Side-chain changes in a nanobody directed at an enterococcal IIB subunit

The target was an Enterococcus protein of the lactose/cellobiose-specific IIB subunit family, part of the phosphotransferase system that couples sugar uptake to phosphorylation. The site was a largely helical surface, with a neighboring loop, on which hydrophobic side chains lay among charged ones.

Target sequence: MATTSMNNPQKHAEQKMKTIVIFDLSFNFISTNGSLQTQFLEMKLAKFLREKNQSWALKIYEASQIDEHASEADIILLTPTFAYAKEEIEKKFPQIPVIAISKAEYGTMDLDHLWEKIKTVL

Starting nanobody sequence: QLQLVESGGGLVQAGGSMRLSCAASGSVTNYIDGWHRQAPGKQRELVAAIKDTSTTYDDSVKGRFTISRDNTKNTVYLQMNSLKVEDTAVYYCARVSFSTPLPVYWGQGTQVTVSS

Folding the sequences together gives this model.
Amino acid sequence: MATTSMNNPQKHAEQKMKTIVIFDLSFNFISTNGSLQTQFLEMKLAKFLREKNQSWALKIYEASQIDEHASEADIILLTPTFAYAKEEIEKKFPQIPVIAISKAEYGTMDLDHLWEKIKTVL
Amino acid sequence: QLQLVESGGGLVQAGGSMRLSCAASGSVTNYIDGWHRQAPGKQRELVAAIKDTSTTYDDSVKGRFTISRDNTKNTVYLQMNSLKVEDTAVYYCARVSFSTPLPVYWGQGTQVTVSS
């Protein structure tokens, strides 16, 4: 009913799934799903959010696809290899919050800390 | 269209120095150049990046490595001093352009091997 209609703010908010888009700067573009570590992060984050009763769509794209896919995001996450681009991405897409995933968060899959960062821009 | 060509890699003893070069064969505006590395069995990691005069370094190389640019030669450099065995990796230069379109360019990589 209201999935395509934006006339009822309450109904729209209840039916719209928010999207987290992860951009990964990787060399070996064997798959559109980023590096294996980034795919693993996405799977664990999806499970983590479901356990918190959060309904988010998660997508991974290669950094070179940011112009094509940034508009899909309610929040952009950058993996550590692309984190240095945060300021430039914020300038280019000023209405989309951008969070750089730290090496520690990424390496240890510290989803609690990452989620606290995500909540600051909700 | 834009091509990046690395040079300068090879074999070096621990404690030694080496300079990598990355020559760009084209021009873009509003970009960041970076050096990344990938050791056997590990994920590719950022080593250093430079935009204009602003630089960023991975903590593991800070104080030992220096990234720089020569705009007249359209070339970015990585000066590596006090090399350690754990610096052994294939080193890749990358350029990320924030102009439209937003292309990412990679070099083919150059091997750096640090022997004890």
């Amino acid at each position: 009913m209201a999935t395509t209609s934006m006339n009822n703010p309450q109904k729209h908010a209840e039916q719209k799934m928010k999207t987290i888009v992860i951009f990964d700067l990787s060399f070996n573009f064997i798959s559109t799903n980023g590096s294996l570590q980034t795919q693993f992060l996405e799977m664990k984050l999806a499970k983590f959010l479901r356990e918190k009763n959060q309904s988010w769509a998660l997508k991974i794209y290669e950094a070179s696809q940011i112009d094509e896919h940034a508009s899909e995001a309610d929040i952009i996450l950058l993996t550590p290899t692309f984190a240095y681009a945060k300021e430039e991405i914020e300038k280019k897409f000023p209405q989309i919050p951008v969070i750089a995933i730290s090496k520690a968060e990424y390496g240890t899959m510290d989803l609690d800390h990452l989620w606290e960062k995500i909540k600051t821009v909700l | 269209q834009l091509q990046l060509v690395e040079s300068g890699g090879g074999l070096v003893q621990a404690g030694g120095s080496m300079r990598l070069s990355c020559a760009a064969s084209g021009s873009v505006t509003n970009y960041i150049d970076g050096w990344h590395r990938q050791a056997p069995g590990k994920q590719r990691e950022l080593v250093a990046a430079i935009k204009d005069t602003s630089t960023t370094y991975d903590d593991s190389v800070k104080g030992r490595f220096t990234i720089s640019r020569d705009n007249t030669k359209n070339t970015v450099y990585l000066q590596m001093n006090s090399l350690k065995v754990e610096d052994t990796a294939v080193y890749y230069c990358a350029r990320v352009s924030f102009s439209t379109p937003l292309p990412v360019y990679w070099g083919q990589g150059t091997q750096v091997t640090v022997s004890s």

Residues were numbered sequentially along each chain, without an antibody numbering scheme. All structures and effects on binding were computed rather than measured.

In the starting model, the binder's CDR3 lay against target residues including Leu25, Phe82, Ala85 and Ile89. CDR1, CDR2 and the framework met the target's Tyr84, and binder Glu45 and Asp58 formed salt bridges with target Lys103. Each mutant was made from, and compared with, the best design so far, termed the template.

1. F98V, in CDR3, was predicted to impair binding severely. Binder Phe98 had rested against target Ala85, Glu88 and Ile89, with a backbone hydrogen bond to Lys92, whereas the mutant could not be placed reliably. Valine is hydrophobic too, but was probably too short to cover this stretch of helix.

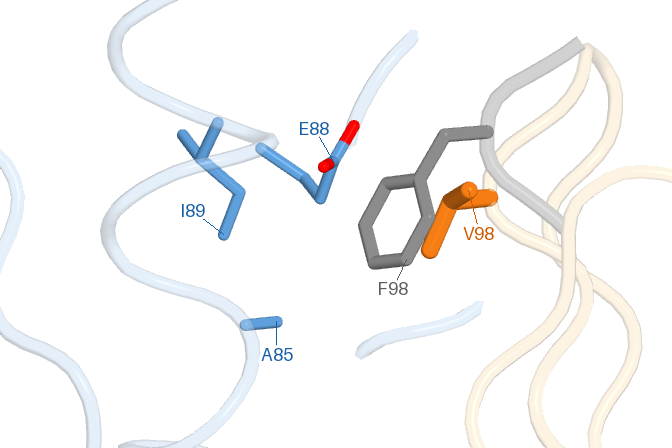
The F98V change, with the old side chain in gray, the new one in orange and target residues Ala85, Glu88 and Ile89 in blue. Throughout, dashed lines are the polar contacts of just the one model drawn; a bond that most other predictions lack is treated as absent in the text.

2. L102Y, also in CDR3, was favored by the calculation and gave the new template. Leu102 had made no consistent contact, but the tyrosine reached target Ile66, Asp67 and Lys92. Binder Thr100 also gained packing and a hydrogen bond with target Asp67, and binder Val96 met target Leu25. The benefit plausibly came from engaging a previously loose part of the loop.

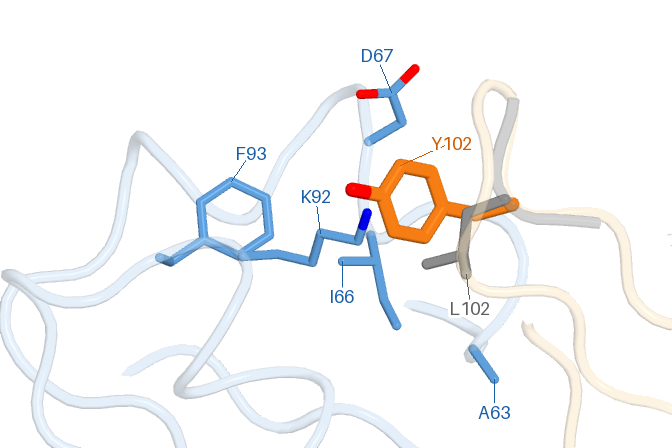
L102Y with target Ala63, Ile66, Asp67, Lys92 and Phe93.

3. N30Y, in CDR1, was strongly disfavored. Binder Asn30 had only grazed target Glu88 and Lys92, yet its replacement left no dependable model of the complex. A bulky ring may have been hard to accommodate beside these charged residues, although the slight original contact did little to explain so large an effect.

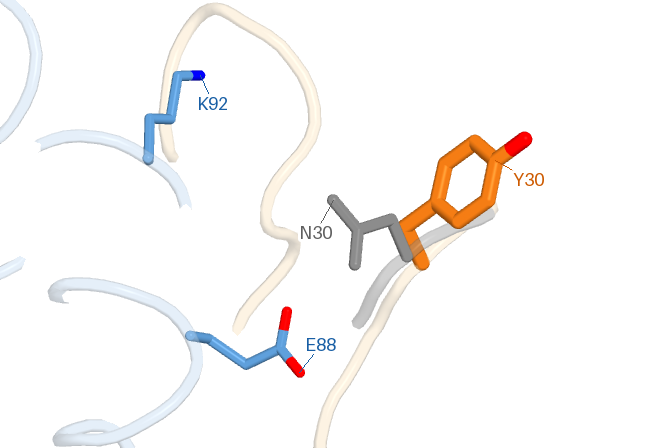
N30Y beside target Glu88 and Lys92.

4. N30V put a smaller side chain at the same position and was predicted to impair binding greatly. Val30 kept only a marginal contact with target Glu88. Farther away, binder Phe98 lost its packing with target Ala85, as did binder Tyr102 with target Lys92. Since valine is close to asparagine in size, lost polarity or branching near the backbone was a likelier cause than bulk.

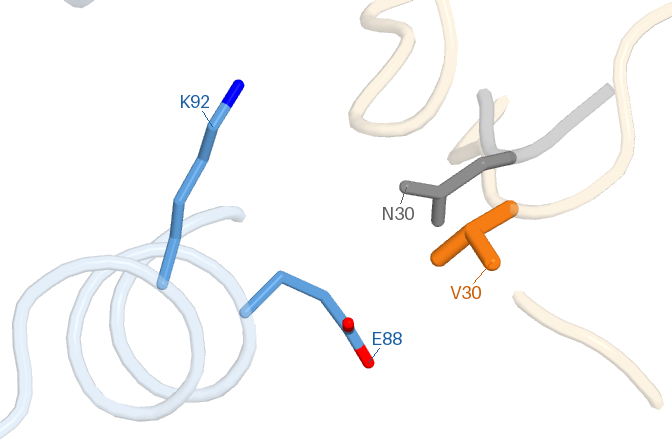
N30V beside target Glu88 and Lys92.

5. A49F in CDR2 and Y102R in CDR3, made together, were heavily disfavored by the calculation. In the template, Ala49 had touched target Tyr84, and Tyr102 had lain against target Ile66, Asp67 and Lys92. The mutant had no well-defined binding orientation. Phenylalanine may have crowded Tyr84, or arginine may have suited the partly nonpolar patch poorly, but the effects could not be separated.

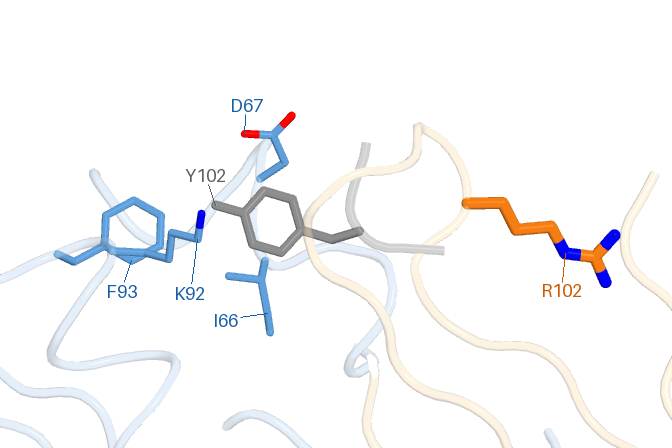
Y102R, with the mutant superimposed on the template's pose, near target Ile66, Asp67, Lys92 and Phe93.

6. I32V, in CDR1, was predicted to impair binding markedly. Both isoleucine and valine lay against target Tyr84, so the contacts did not explain the result. The extra carbon of isoleucine may have tightened the fit or supported the binder's own loop.

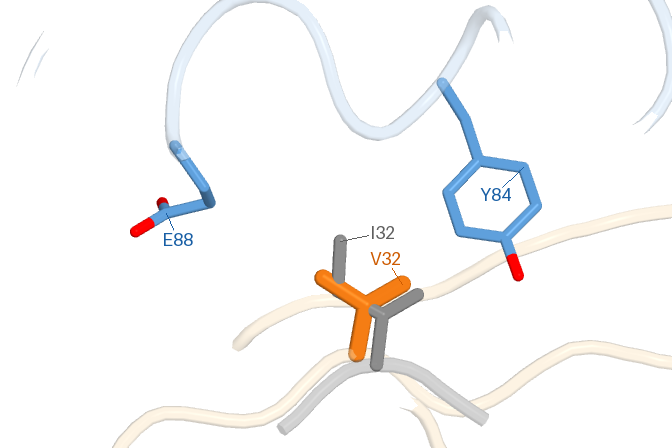
I32V with target Tyr84 and Glu88.

7. N30D was predicted to improve binding and joined Tyr102 in the template. Where asparagine had merely brushed the surface, aspartate formed a salt bridge with target Lys92, and binder Ile32 gained contact with target Glu88. These gains apparently outweighed the cost of placing a negative charge near that same glutamate. Together with the tyrosine and valine mutants, this suggested a preference for a small polar residue at position 30.

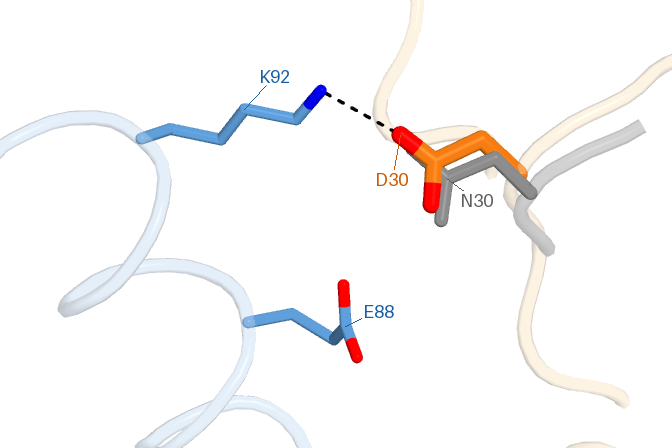
N30D beside target Glu88 and Lys92.

8. The paired CDR3 changes Y102L and P103S were favored, and both were carried forward. Tyr102 had contacted target Ile66 and Asp67; the restored leucine packed against Ala63 and Ile66 and made a backbone hydrogen bond to Asp67. Binder Phe98 gained contact with target Ile89, while binder Ser99 (through the backbone) and Thr100 formed hydrogen bonds with target Lys92. In exchange, the binder lost its Asp30 salt bridge, and its Ile32 and Arg44 parted from target Glu88 and Phe27, respectively. Neither proline nor serine at position 103 touched the target consistently. Because Leu102 had been unengaged in the starting design, removing the proline may have let the loop settle differently, although P103S was never tested alone.

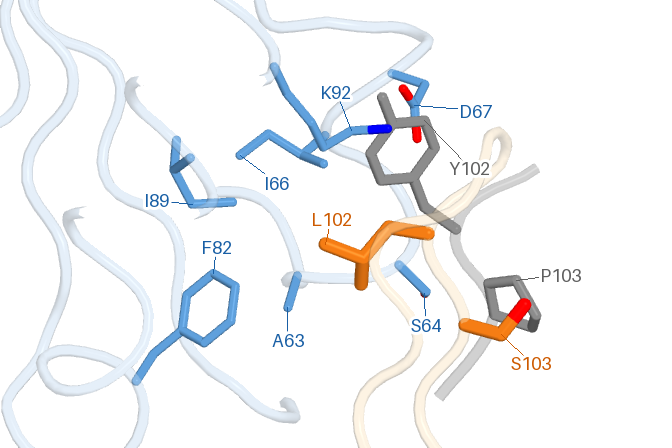
Y102L and P103S with target Ala63, Ser64, Ile66, Asp67, Phe82, Ile89 and Lys92.

9. K51N, in CDR2, left predicted binding essentially unchanged, and the template was kept. Lys51 had packed against target Glu88 and formed a salt bridge with it, whereas asparagine made no lasting contact. The ion pair seemingly contributed little, as is common where water competes for surface charges.

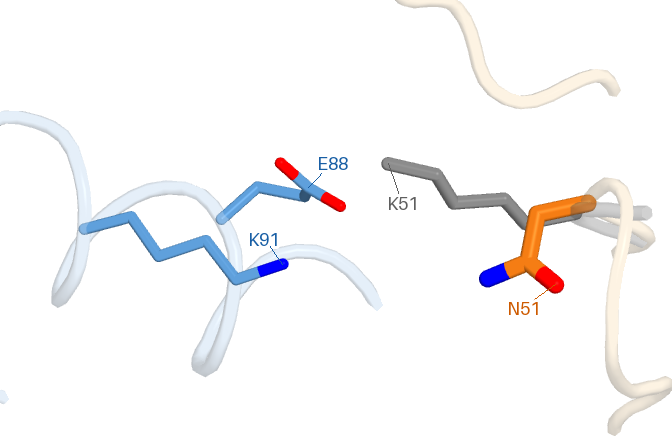
K51N near target Glu88 and Lys91.

10. V96I, in CDR3, was about neutral in the calculation and was not adopted. Isoleucine kept valine's contact with target Leu25 and extended to Phe82 and Tyr84. Binder His36 gained packing and a hydrogen bond with target Tyr84, and binder Ile32 met target Glu88, but the salt bridge from binder Lys51 disappeared. There appeared to be room for the larger residue, though the added contacts brought no clear advantage.

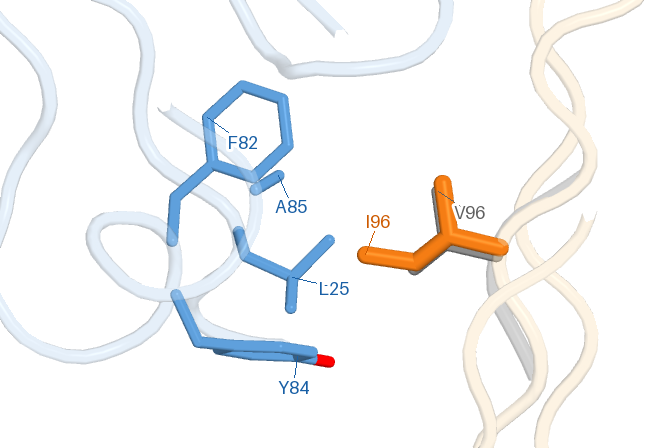
V96I with target Leu25, Phe82, Tyr84 and Ala85.

11. For L102R, the calculation predicted a large impairment of binding. Arginine found no stable partner, giving up leucine's packing with target Ala63 and Ile66 and the backbone hydrogen bond to Asp67. Binder Ser99 and Thr100 also lost their hydrogen bonds to target Lys92, and new contacts from binder Ile32 and His36 did not compensate. Despite the nearby aspartate, this patch seemed to suit an uncharged side chain.

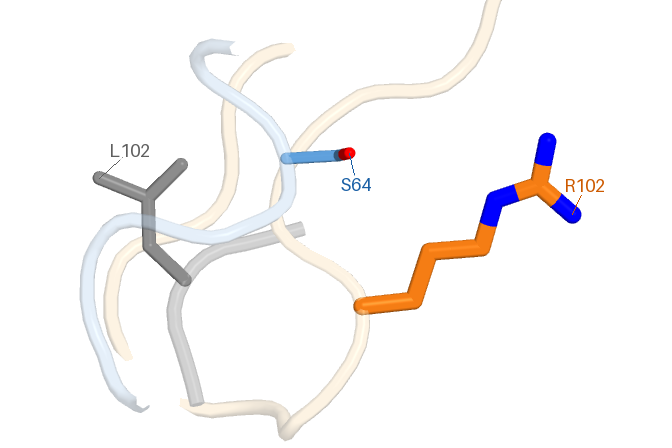
L102R near target Ser64, with the template superimposed on the mutant's pose.

12. V104W, late in CDR3, was strongly disfavored. Valine had touched target Leu25, and tryptophan added Ser64 and Phe82. Although some contacts formed elsewhere, binder Gln43, Phe98 and Leu102 separated from target Gln37, Ile89 and Ala63, respectively. The large indole probably acted as a wedge, making its own contacts at the expense of the surrounding fit.

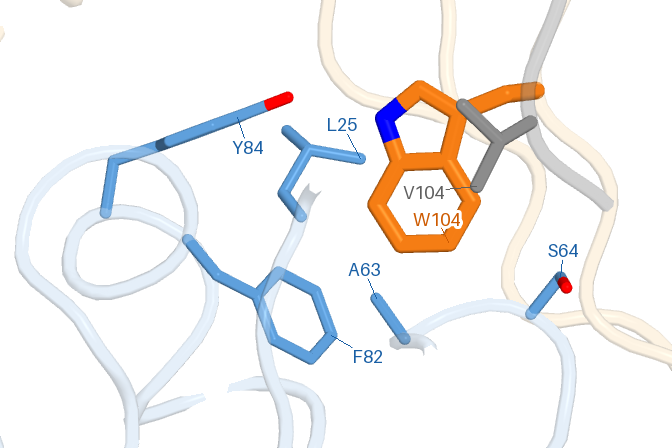
V104W with target Leu25, Ala63, Ser64, Phe82 and Tyr84.

13. L102F was predicted to impair binding, though less than arginine at this position. Phenylalanine retained leucine's contacts and also reached target Ser64 and Phe82. However, binder Phe98 lost target Ile89, and binder Thr100 lost both its packing with target Asp67 and its hydrogen bond to Lys92. Tyrosine had been favored here while Pro103 was present, so the difficulty may have been fitting a ring into the altered loop.

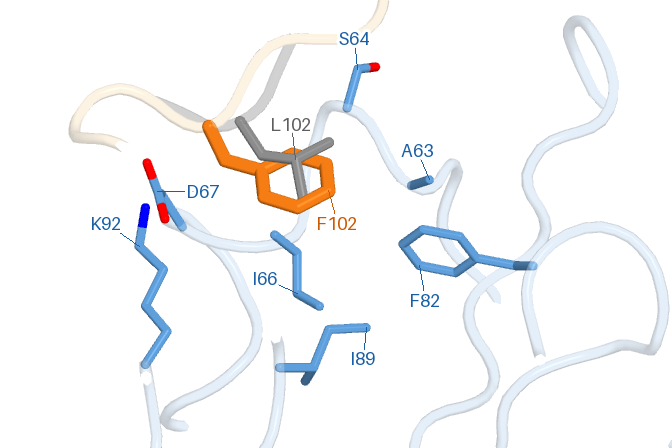
L102F with target Ala63, Ser64, Ile66, Asp67, Phe82, Ile89 and Lys92.

14. T100D, in CDR3, was disfavored by a wide margin. Threonine had lain against target Asp67 and hydrogen-bonded to Lys92, whereas aspartate brought a second negative charge close to Asp67. Binder Ser99 lost its backbone bond to target Lys92, and binder Leu102 its contact with target Ala63. Repulsion between the carboxylates was the likely cause.

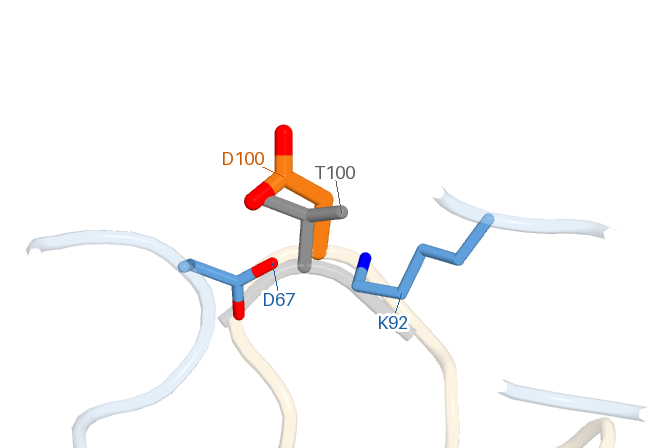
T100D beside target Asp67 and Lys92.

15. F98D was predicted to impair binding severely. The template's phenylalanine had covered target Ala85, Glu88 and Ile89, and with aspartate no trustworthy arrangement of the complex emerged. The change removed a broad nonpolar surface and would presumably have put a negative charge next to Glu88.

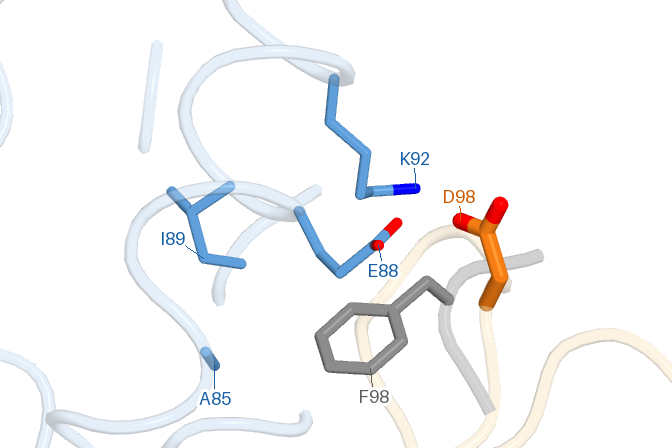
F98D, with the mutant superimposed on the template's pose, near target Ala85, Glu88, Ile89 and Lys92.

16. F98Q placed an uncharged polar residue at that position and was also strongly disfavored. The mutant's placement was too uncertain to show whether any of phenylalanine's contacts survived. Charge alone therefore could not account for this position's sensitivity. Valine, aspartate and glutamine all lacked the large hydrophobic ring, which was probably the important feature.

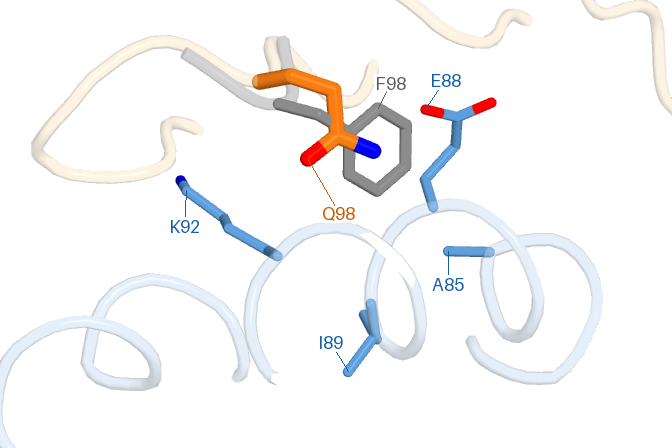
F98Q with target Ala85, Glu88, Ile89 and Lys92.

17. Combining I32V with L102F was predicted to impair binding greatly. Val32 still touched target Tyr84, and Phe102 added target Phe82 to leucine's contacts. As with L102F alone, binder Phe98 lost target Ile89, and binder Thr100 lost target Asp67 and Lys92. Each change had been disfavored separately, and neither rescued the other.

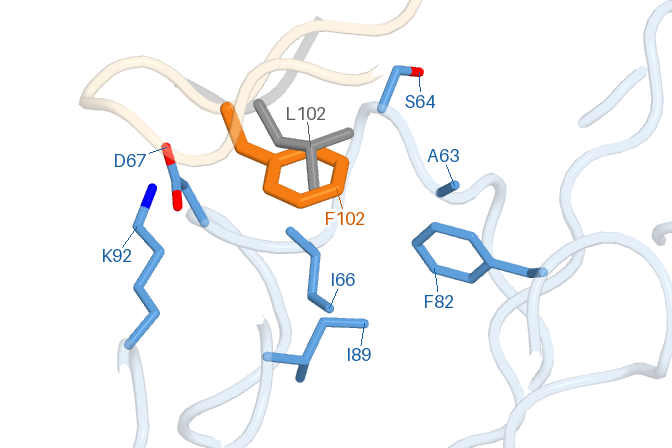
The L102F change of the double mutant with target Ala63, Ser64, Ile66, Asp67, Phe82, Ile89 and Lys92.

The best design was mutant 8, which had a confidently modelled interface and was predicted to bind far better than the starting nanobody. Because position 102 had returned to leucine, it differed from the start only by N30D and P103S.

Final nanobody sequence: QLQLVESGGGLVQAGGSMRLSCAASGSVTDYIDGWHRQAPGKQRELVAAIKDTSTTYDDSVKGRFTISRDNTKNTVYLQMNSLKVEDTAVYYCARVSFSTPLSVYWGQGTQVTVSS

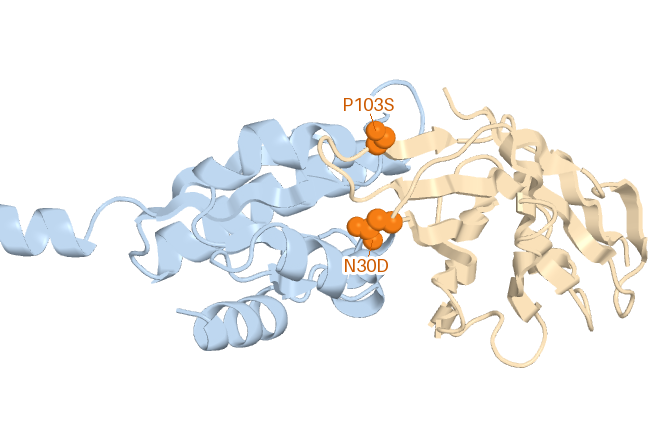
The whole final complex, with the target in pale blue, the binder in pale orange and the side chains that differ from the start as orange spheres.

Overall, the predictions favored a binder anchored through CDR3, with the aromatic ring of Phe98 against target Ala85, Glu88 and Ile89. They preferred a neutral hydrogen-bonding residue, Thr100, at target Asp67 and Lys92, and Leu102, accompanied by Ser103, against target Ala63 and Ile66. Aliphatic residues suited target Leu25, with valine at binder position 104 and either valine or isoleucine at 96. In CDR1, the calculation favored isoleucine against target Tyr84 and a small polar residue at position 30, with aspartate the best of those tried. Binder Lys51 appeared dispensable, while the salt bridges to target Lys103 persisted but were not tested.

The predictions argued against small or polar replacements for binder Phe98, shortening Ile32, tyrosine or valine at 30, a negative charge at 100 and a positive charge at 102. In the final loop, they also disfavored larger rings at 102 and 104, which added local contacts but disturbed those of their neighbors.